# Antibody Fv substitutions against a tail assembly chaperone

The target is a tail assembly chaperone: MATTKKSETKKTNSELALEAHDREVKNAKQAKTSEMENMMGKTKEITLCKGTDKEYTVVLQFPGVGRAMEIEDIAANRYNNLALSIFMQECVKDVIVSPKISSVNYWNSHPGLDELTPQVVNFLNKGLAGQL

Starting Fv, with each chain numbered sequentially: VH: QVQLVQSGAEVKKPGASVKVSCKASGYTFIFYSINWVRQAPGQGLEWMGWINPQFGKTNYAQKVQGRVTMTADTSTSTAYMDLRSLRSDDTAVYYCARIDEGYSSEIKIVWGQGTTVTVSS VL: DIVMTQTPLSLSVTPGQPASISCKSSQSLVDSDGDTGLYWYLQKPGQPPQLLIYKASTRASGVPDRFSGSGSGTDFTLKISRVEAEDVGIYYCMQDLHNPFTFGQGTKVEIK

All structures and binding outcomes here are computed rather than measured.

## 1. Heavy Tyr32Ser/Ser33Leu/Ile107Pro

Heavy Tyr32 rests against target Asn81, and heavy Ile107 against target Tyr79. Heavy Ser33 touches target Asn80 and hydrogen-bonds to Asn81 and the Tyr79 backbone.

The prediction is that this variant likely disfavors complex formation, so the starting Fv remains the working design. No reliable pose emerges. All three substitutions alter contacts with one target loop, and their effects can't be separated.

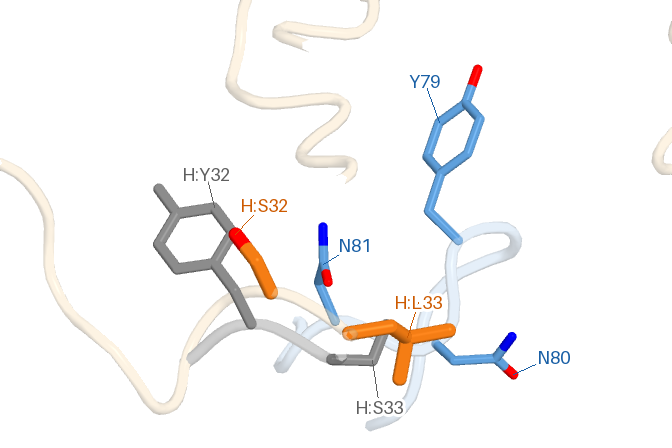
Heavy Ser33Leu and Tyr32Ser laid onto the earlier pose, with old side chains gray, new ones orange, and target Tyr79, Asn80 and Asn81 blue. Throughout, dashed lines are the polar contacts of just the one model drawn; the discussion ignores those that don't recur across predictions.

## 2. Heavy Ser33Ala

This substitution removes only the hydroxyl of heavy Ser33, which faces target Tyr79, Asn80 and Asn81.

Ser33Ala is worth a look, because it improves predicted binding, and it enters the working design. Alanine keeps the Asn80 contact and the backbone hydrogen bond to Asn81. The hydroxyl's bonds disappear, as does one from heavy Glu101 to target Asn77. Perhaps the hydroxyl never repaid the cost of shedding its water.

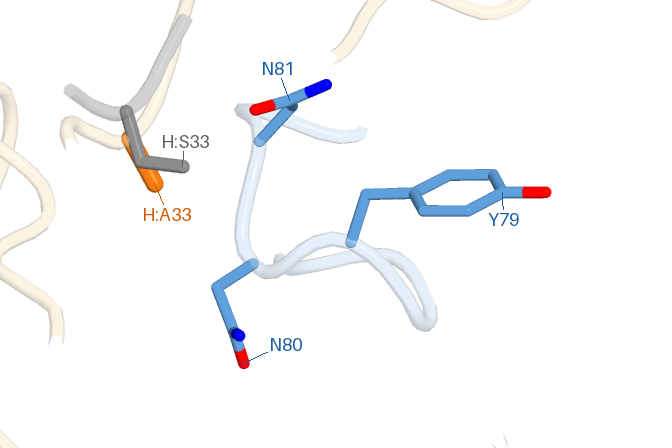
Heavy Ser33Ala beside target Tyr79, Asn80 and Asn81.

## 3. Heavy Trp50Leu/Phe55Tyr

In CDR-H2, heavy Trp50 lies against target Asn80, while heavy Phe55 touches target Glu72, Leu82 and Phe87.

What this pair does, basically, is sharply reduce predicted binding, so it is dropped. The complex can't be placed with confidence. Losing the broad indole could hurt, as could pushing a hydroxyl into a partly hydrophobic patch.

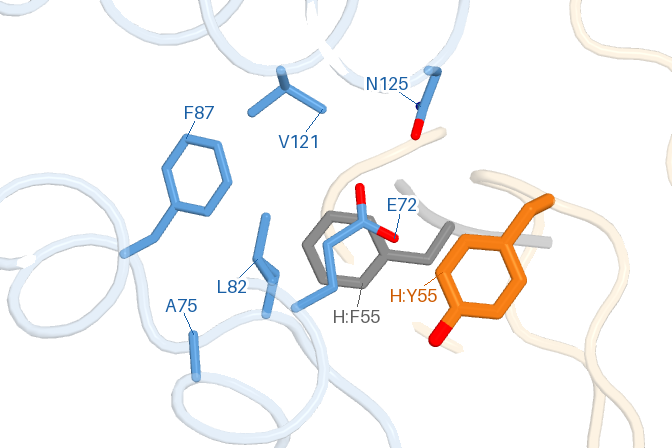
Heavy Phe55Tyr near target Glu72, Leu82, Phe87 and Val121.

## 4. Heavy Asn52Arg

Heavy Asn52, short and neutral, contacts only target Asn80.

Asn52Arg — predicted call: better, and it is kept. Arginine forms salt bridges with target Glu72 and Asp73 and hydrogen-bonds to Asn80, so a long cation seems to suit this acidic helix. Heavy Phe55 also trades target Leu82 for Leu124, Asn125 and Leu128, while light Asp31 loses its salt bridge to target Arg78.

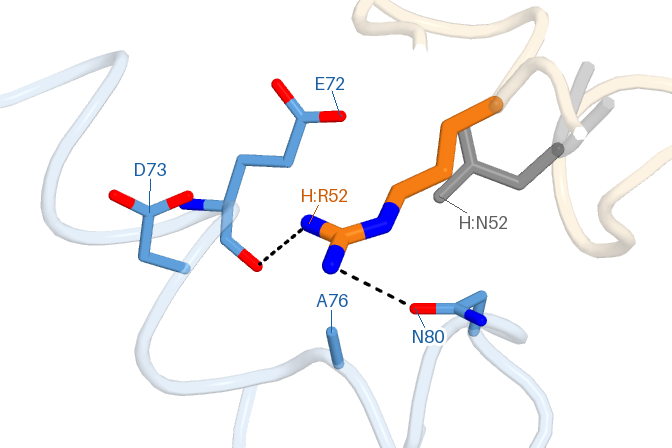
Heavy Asn52Arg with target Glu72, Asp73, Ala76 and Asn80.

## 5. Heavy Ala33Ile/Arg52Phe/Lys57Leu

Heavy Ala33 sits against target Asn80. Heavy Arg52 pairs with target Glu72 and Asp73, and heavy Lys57 with Asp73 too.

As modelled, this trio likely disfavors complex formation by a wide margin, and it is discarded. There is no dependable pose, but replacing both cations plausibly leaves the acids without partners, and isoleucine may crowd the loop.

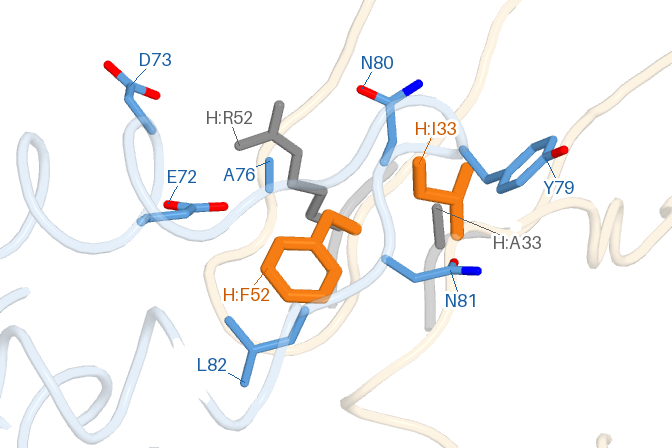
Heavy Arg52Phe and Ala33Ile laid onto the earlier pose, near target Glu72, Asp73, Asn80 and Asn81.

## 6. Heavy Arg52Asn/light Phe101Trp

Heavy Arg52, partner of the two target acids, reverts to asparagine. Light Phe101, which touches target Tyr79, gets a larger ring.

The pair is worth a look, because it hardly moves predicted binding; the working design stands. Asparagine loses the salt bridges and tryptophan finds no stable contact, while heavy Gln54 and Phe55 regain target Leu82. That rearrangement or the tryptophan may offset losing arginine, but the contacts don't settle it.

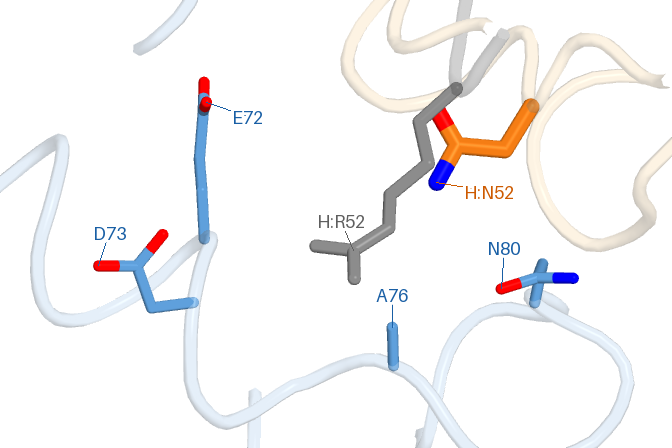
Heavy Arg52Asn with target Glu72, Asp73, Ala76 and Asn80.

## 7. Heavy Arg52Lys

This substitution preserves the positive charge with which heavy Arg52 meets target Glu72 and Asp73.

What Arg52Lys does, basically, is reduce predicted binding, so arginine stays. Lysine touches target Asn80 but forms neither salt bridge. Charge alone seems insufficient: arginine's longer reach and forked guanidinium probably let it engage both acids.

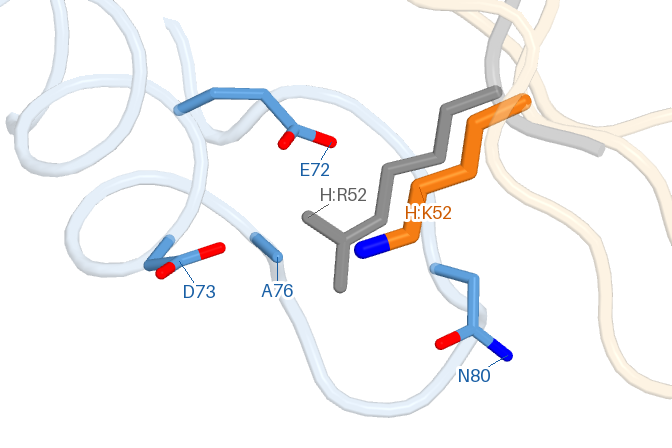
Heavy Arg52Lys with target Glu72, Asp73, Ala76 and Asn80.

## 8. Heavy Tyr32Ser/Ile99Lys

Heavy Tyr32 contacts target Asn81. Heavy Ile99 leans on target Tyr79 and hydrogen-bonds to Asn81 through its own backbone.

Tyr32Ser/Ile99Lys — predicted call: far worse, and neither is kept. Without a trustworthy pose, the cause could be lost aromatic packing, a charge buried beside Tyr79, or both.

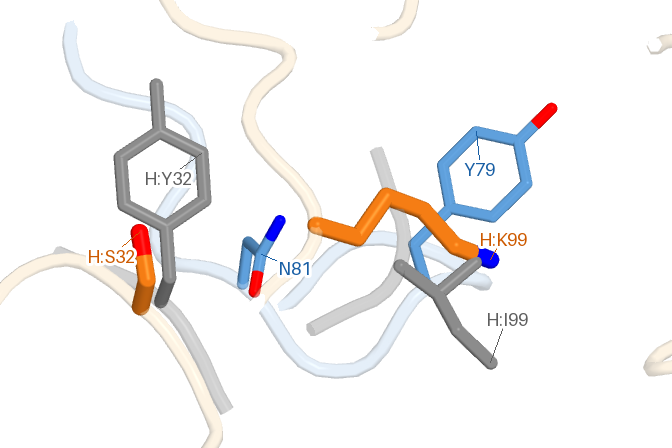
Heavy Ile99Lys and Tyr32Ser beside target Tyr79 and Asn81.

## 9. Heavy Phe31Tyr/light Phe101Tyr

Each ring gains a hydroxyl. Heavy Phe31 covers target Leu82, Leu84, Thr117 and Pro118, and light Phe101 touches target Tyr79.

The pair likely favors complex formation, going by the prediction, and both join the working design. Heavy Tyr31 keeps most of its packing and its backbone bond to Leu82, while light Tyr101 hydrogen-bonds to target Asn80. Heavy Glu101 gains bonds to target Asn77 and Asn81, and light Asp31 recovers target Arg78. This richer polar network may explain the gain, though neither substitution is isolated.

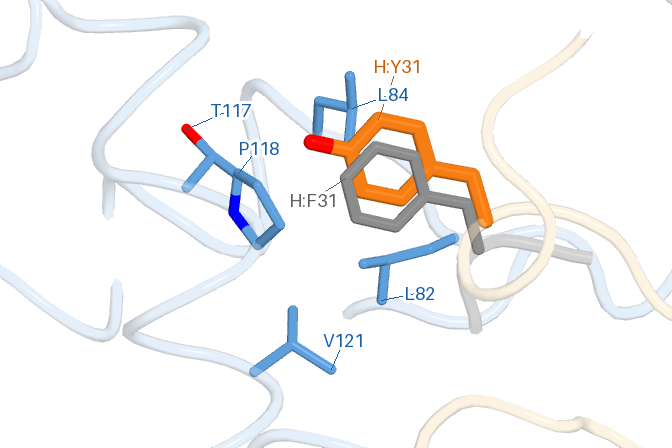
Heavy Phe31Tyr among target Leu82, Leu84, Thr117 and Pro118.

## 10. Heavy Ala33Met/light Asp31Tyr

Heavy Ala33 sits by target Asn80 and Asn81, and light Asp31 forms a salt bridge with target Arg78.

This variant is worth a look, because it severely impairs predicted binding. It yields no reliable pose and is dropped. Methionine may be too large for the alanine site, and tyrosine can't supply aspartate's charge.

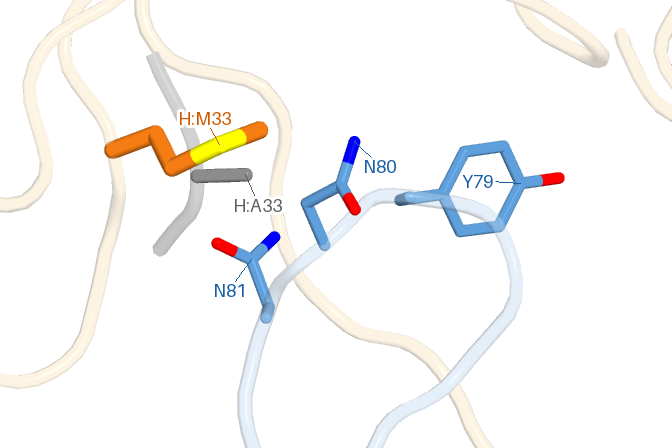
Heavy Ala33Met beside target Tyr79, Asn80 and Asn81.

## 11. Heavy Tyr32Thr/heavy Trp50Phe/light Asp96Asn

Heavy Tyr32 and Trp50 rest on target Asn81 and Asn80, respectively, and light Asp96 pairs with target Arg78.

What these substitutions do, basically, is greatly weaken predicted binding, so none carries forward. The pose is uncertain, but shrinking two aromatic residues and neutralizing an acid presumably removes support along the target loop.

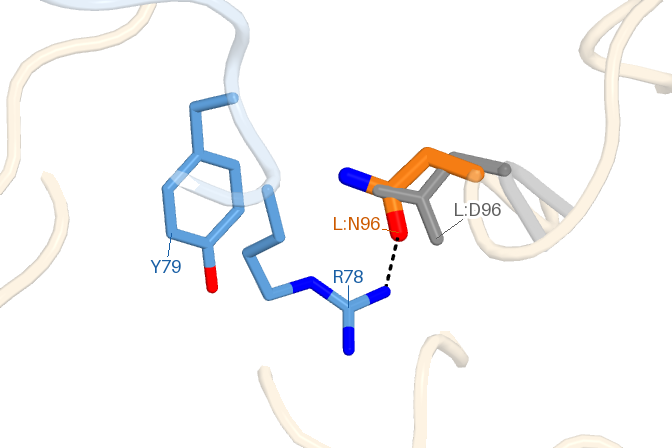
Light Asp96Asn near target Arg78 and Tyr79.

## 12. Heavy Gln54Ser/heavy Gly102Thr/light Gly37Arg

Heavy Gln54 only grazes several target residues, including Asn80 and Asn125. Heavy Gly102 has no persistent contact, and light Gly37 just brushes target Arg78.

The trio — predicted call: better, and all three are kept. The heavy Ser54 backbone hydrogen-bonds to Asn125, while heavy Thr102 remains unengaged. Light Arg37 lies against Arg78 and bonds to its backbone despite their like charges. Heavy Glu101 and light Asp33 and Asp35 gain salt bridges to Arg78, which may outweigh that repulsion. Individual credit is unresolved.

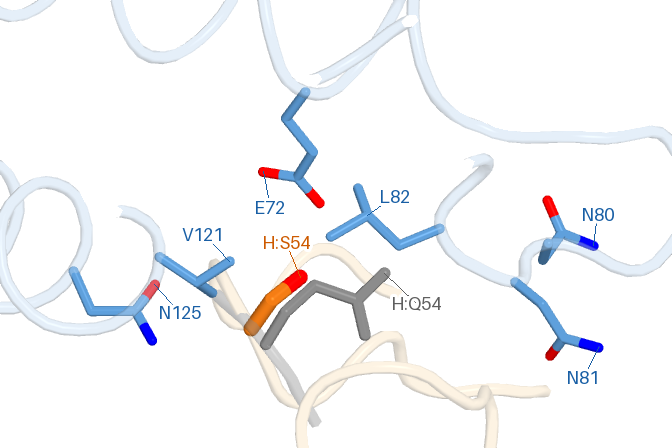
Heavy Gln54Ser near target Glu72, Asn80, Val121 and Asn125.

## 13. Heavy Lys108Arg

Heavy Lys108, in CDR-H3, makes no lasting contact with the target.

Lys108Arg likely leaves complex formation unaffected, as computed, and isn't adopted. Arginine doesn't engage the target either, which fits a neutral result for a swap that preserves charge.

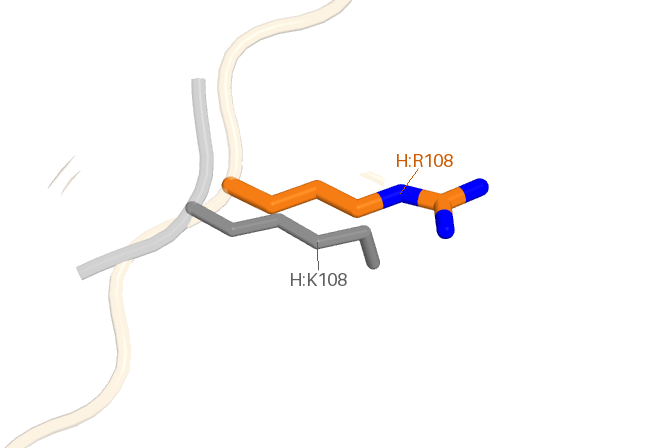
Heavy Lys108Arg, with no target residue close enough to draw.

## 14. Heavy Ile30Thr/Ala33Gln

Heavy Ile30 touches target Pro118 and Val121, while heavy Ala33 meets target Asn80 and Asn81.

The pair is worth a look, because it strongly impairs predicted binding; the working design is unchanged. Threonine loses Pro118, and glutamine trades Asn80 packing for a hydrogen bond to the target Tyr79 backbone. Heavy Arg52 also loses target Asp73. Every variant with a bulky residue at heavy 33 has fared worse, suggesting limited room, though each carries other substitutions.

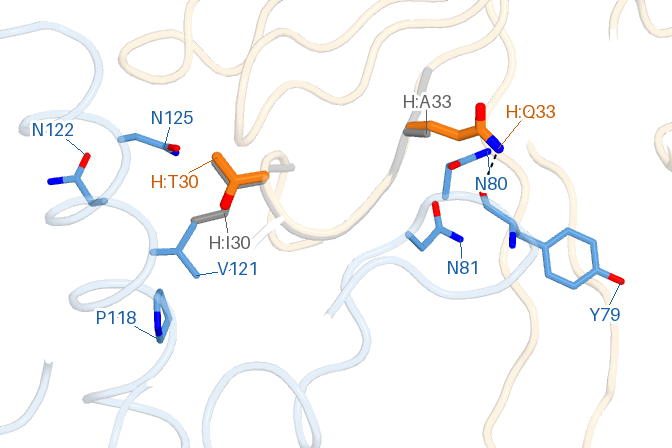
Heavy Ala33Gln and Ile30Thr with target Tyr79, Asn80, Asn81, Pro118 and Val121.

## 15. Heavy Phe55Ile/light Asp35Gln

Heavy Phe55 spans target Glu72, Leu124, Asn125 and Leu128, and light Asp35 pairs with target Arg78.

What this pair does, basically, is leave predicted binding about as it was, and it isn't retained. Isoleucine keeps Glu72 and Leu128, while glutamine disengages. A smaller hydrophobe may suffice here, and the remaining acids around Arg78 may make that salt bridge dispensable.

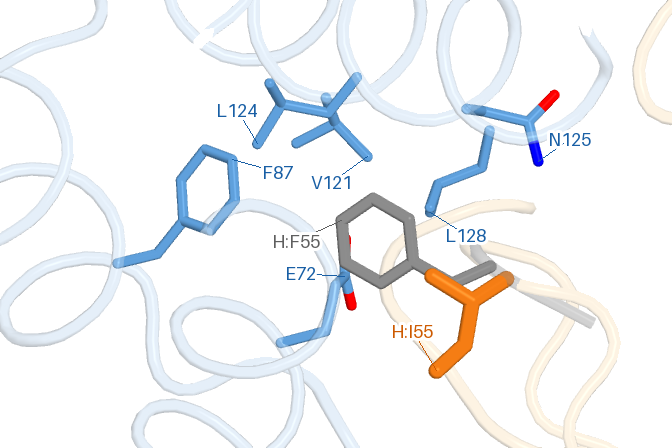
Heavy Phe55Ile among target Glu72, Leu124, Asn125 and Leu128.

## 16. Heavy Arg52Phe/heavy Glu101Phe/light Arg37Gly

Heavy Arg52 bridges target Glu72 and Asp73. Heavy Glu101 pairs with target Arg78 and touches Tyr79, and light Arg37 holds the Arg78 backbone.

This combination — predicted call: far worse, so it is discarded. No convincing pose results. Removing charge partners at two separate target patches is a plausible cause.

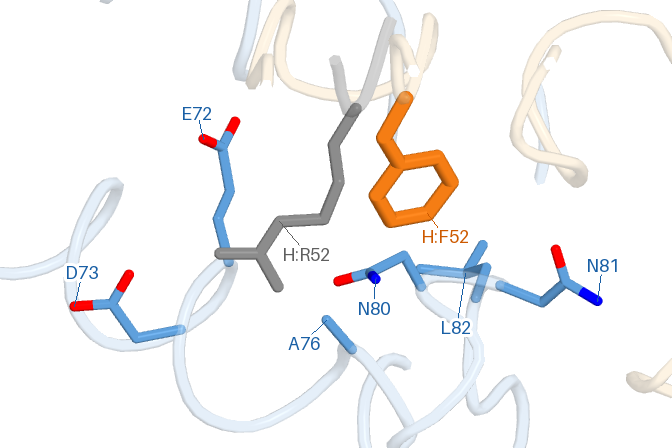
Heavy Arg52Phe near target Glu72, Asp73, Ala76 and Asn80.

## 17. Heavy Pro53Thr/light Arg37Gln

Heavy Pro53 skims target Asn125. Light Arg37 contacts target Arg78, placing two positive charges close together.

The pair likely favors complex formation in the prediction, and both are kept. Threonine still only skims Asn125. Glutamine packs against Arg78 and hydrogen-bonds to it, light Tyr39 gains a bond to target Tyr79, and the light Asp96 backbone gains one to Arg78. Heavy Glu101 and light Asp31 lose their Arg78 salt bridges. Relief of repulsion is a reasonable explanation, though threonine may also contribute.

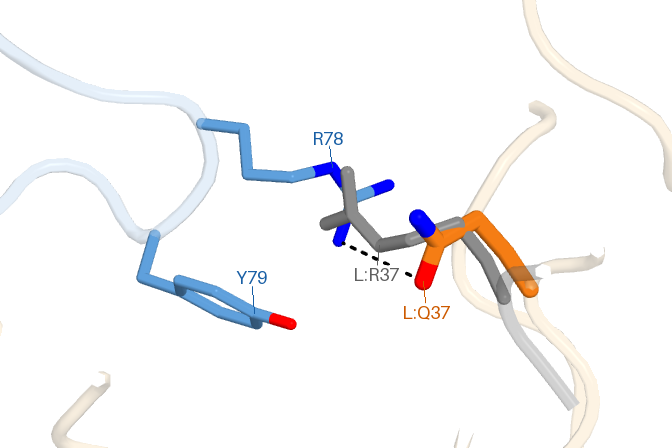
Light Arg37Gln beside target Arg78 and Tyr79.

## What this target wants from a binder

The best design overall, predicted to bind far better than the start: VH: QVQLVQSGAEVKKPGASVKVSCKASGYTFIYYAINWVRQAPGQGLEWMGWIRTSFGKTNYAQKVQGRVTMTADTSTSTAYMDLRSLRSDDTAVYYCARIDETYSSEIKIVWGQGTTVTVSS VL: DIVMTQTPLSLSVTPGQPASISCKSSQSLVDSDGDTQLYWYLQKPGQPPQLLIYKASTRASGVPDRFSGSGSGTDFTLKISRVEAEDVGIYYCMQDLHNPYTFGQGTKVEIK

It carries heavy Phe31Tyr/Ser33Ala/Asn52Arg/Pro53Thr/Gln54Ser/Gly102Thr and light Gly37Gln/Phe101Tyr, and its interface is modelled confidently.

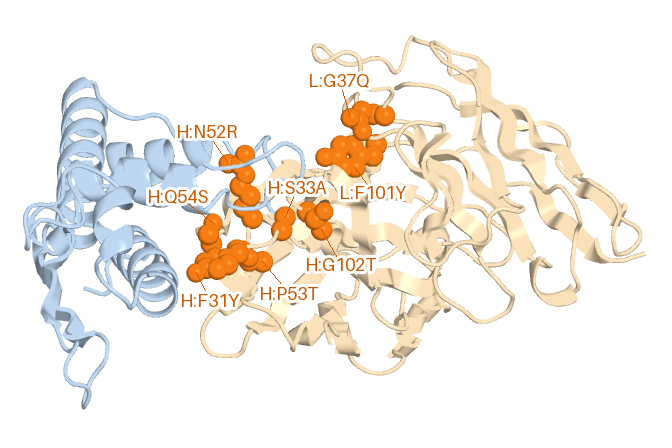
The final complex, with the target pale blue, the binder pale orange and side chains that differ from the start as orange spheres.

The predictions favor a close fit around the target loop from Arg78 to Leu82. That means a small alanine at heavy 33, aromatics at heavy 31, 32 and 50, and isoleucines at heavy 99 and 107 against target Tyr79. Target Arg78 appears well served by neutral, polar light Gln37 and acidic light Asp96.

On the helices, they favor heavy Arg52 and Lys57 facing target Glu72 and Asp73, with hydrophobes at heavy 30 and 55 covering target Pro118, Val121 and Leu128. Only heavy Ala33 and Arg52 show gains as single substitutions; the other preferences rest on contacts and combined variants.

The predictions argue against lysine at heavy 52 and, less directly, against phenylalanine there, bulk at heavy 33, smaller residues at heavy 32 and 50, and removing several charge partners at once.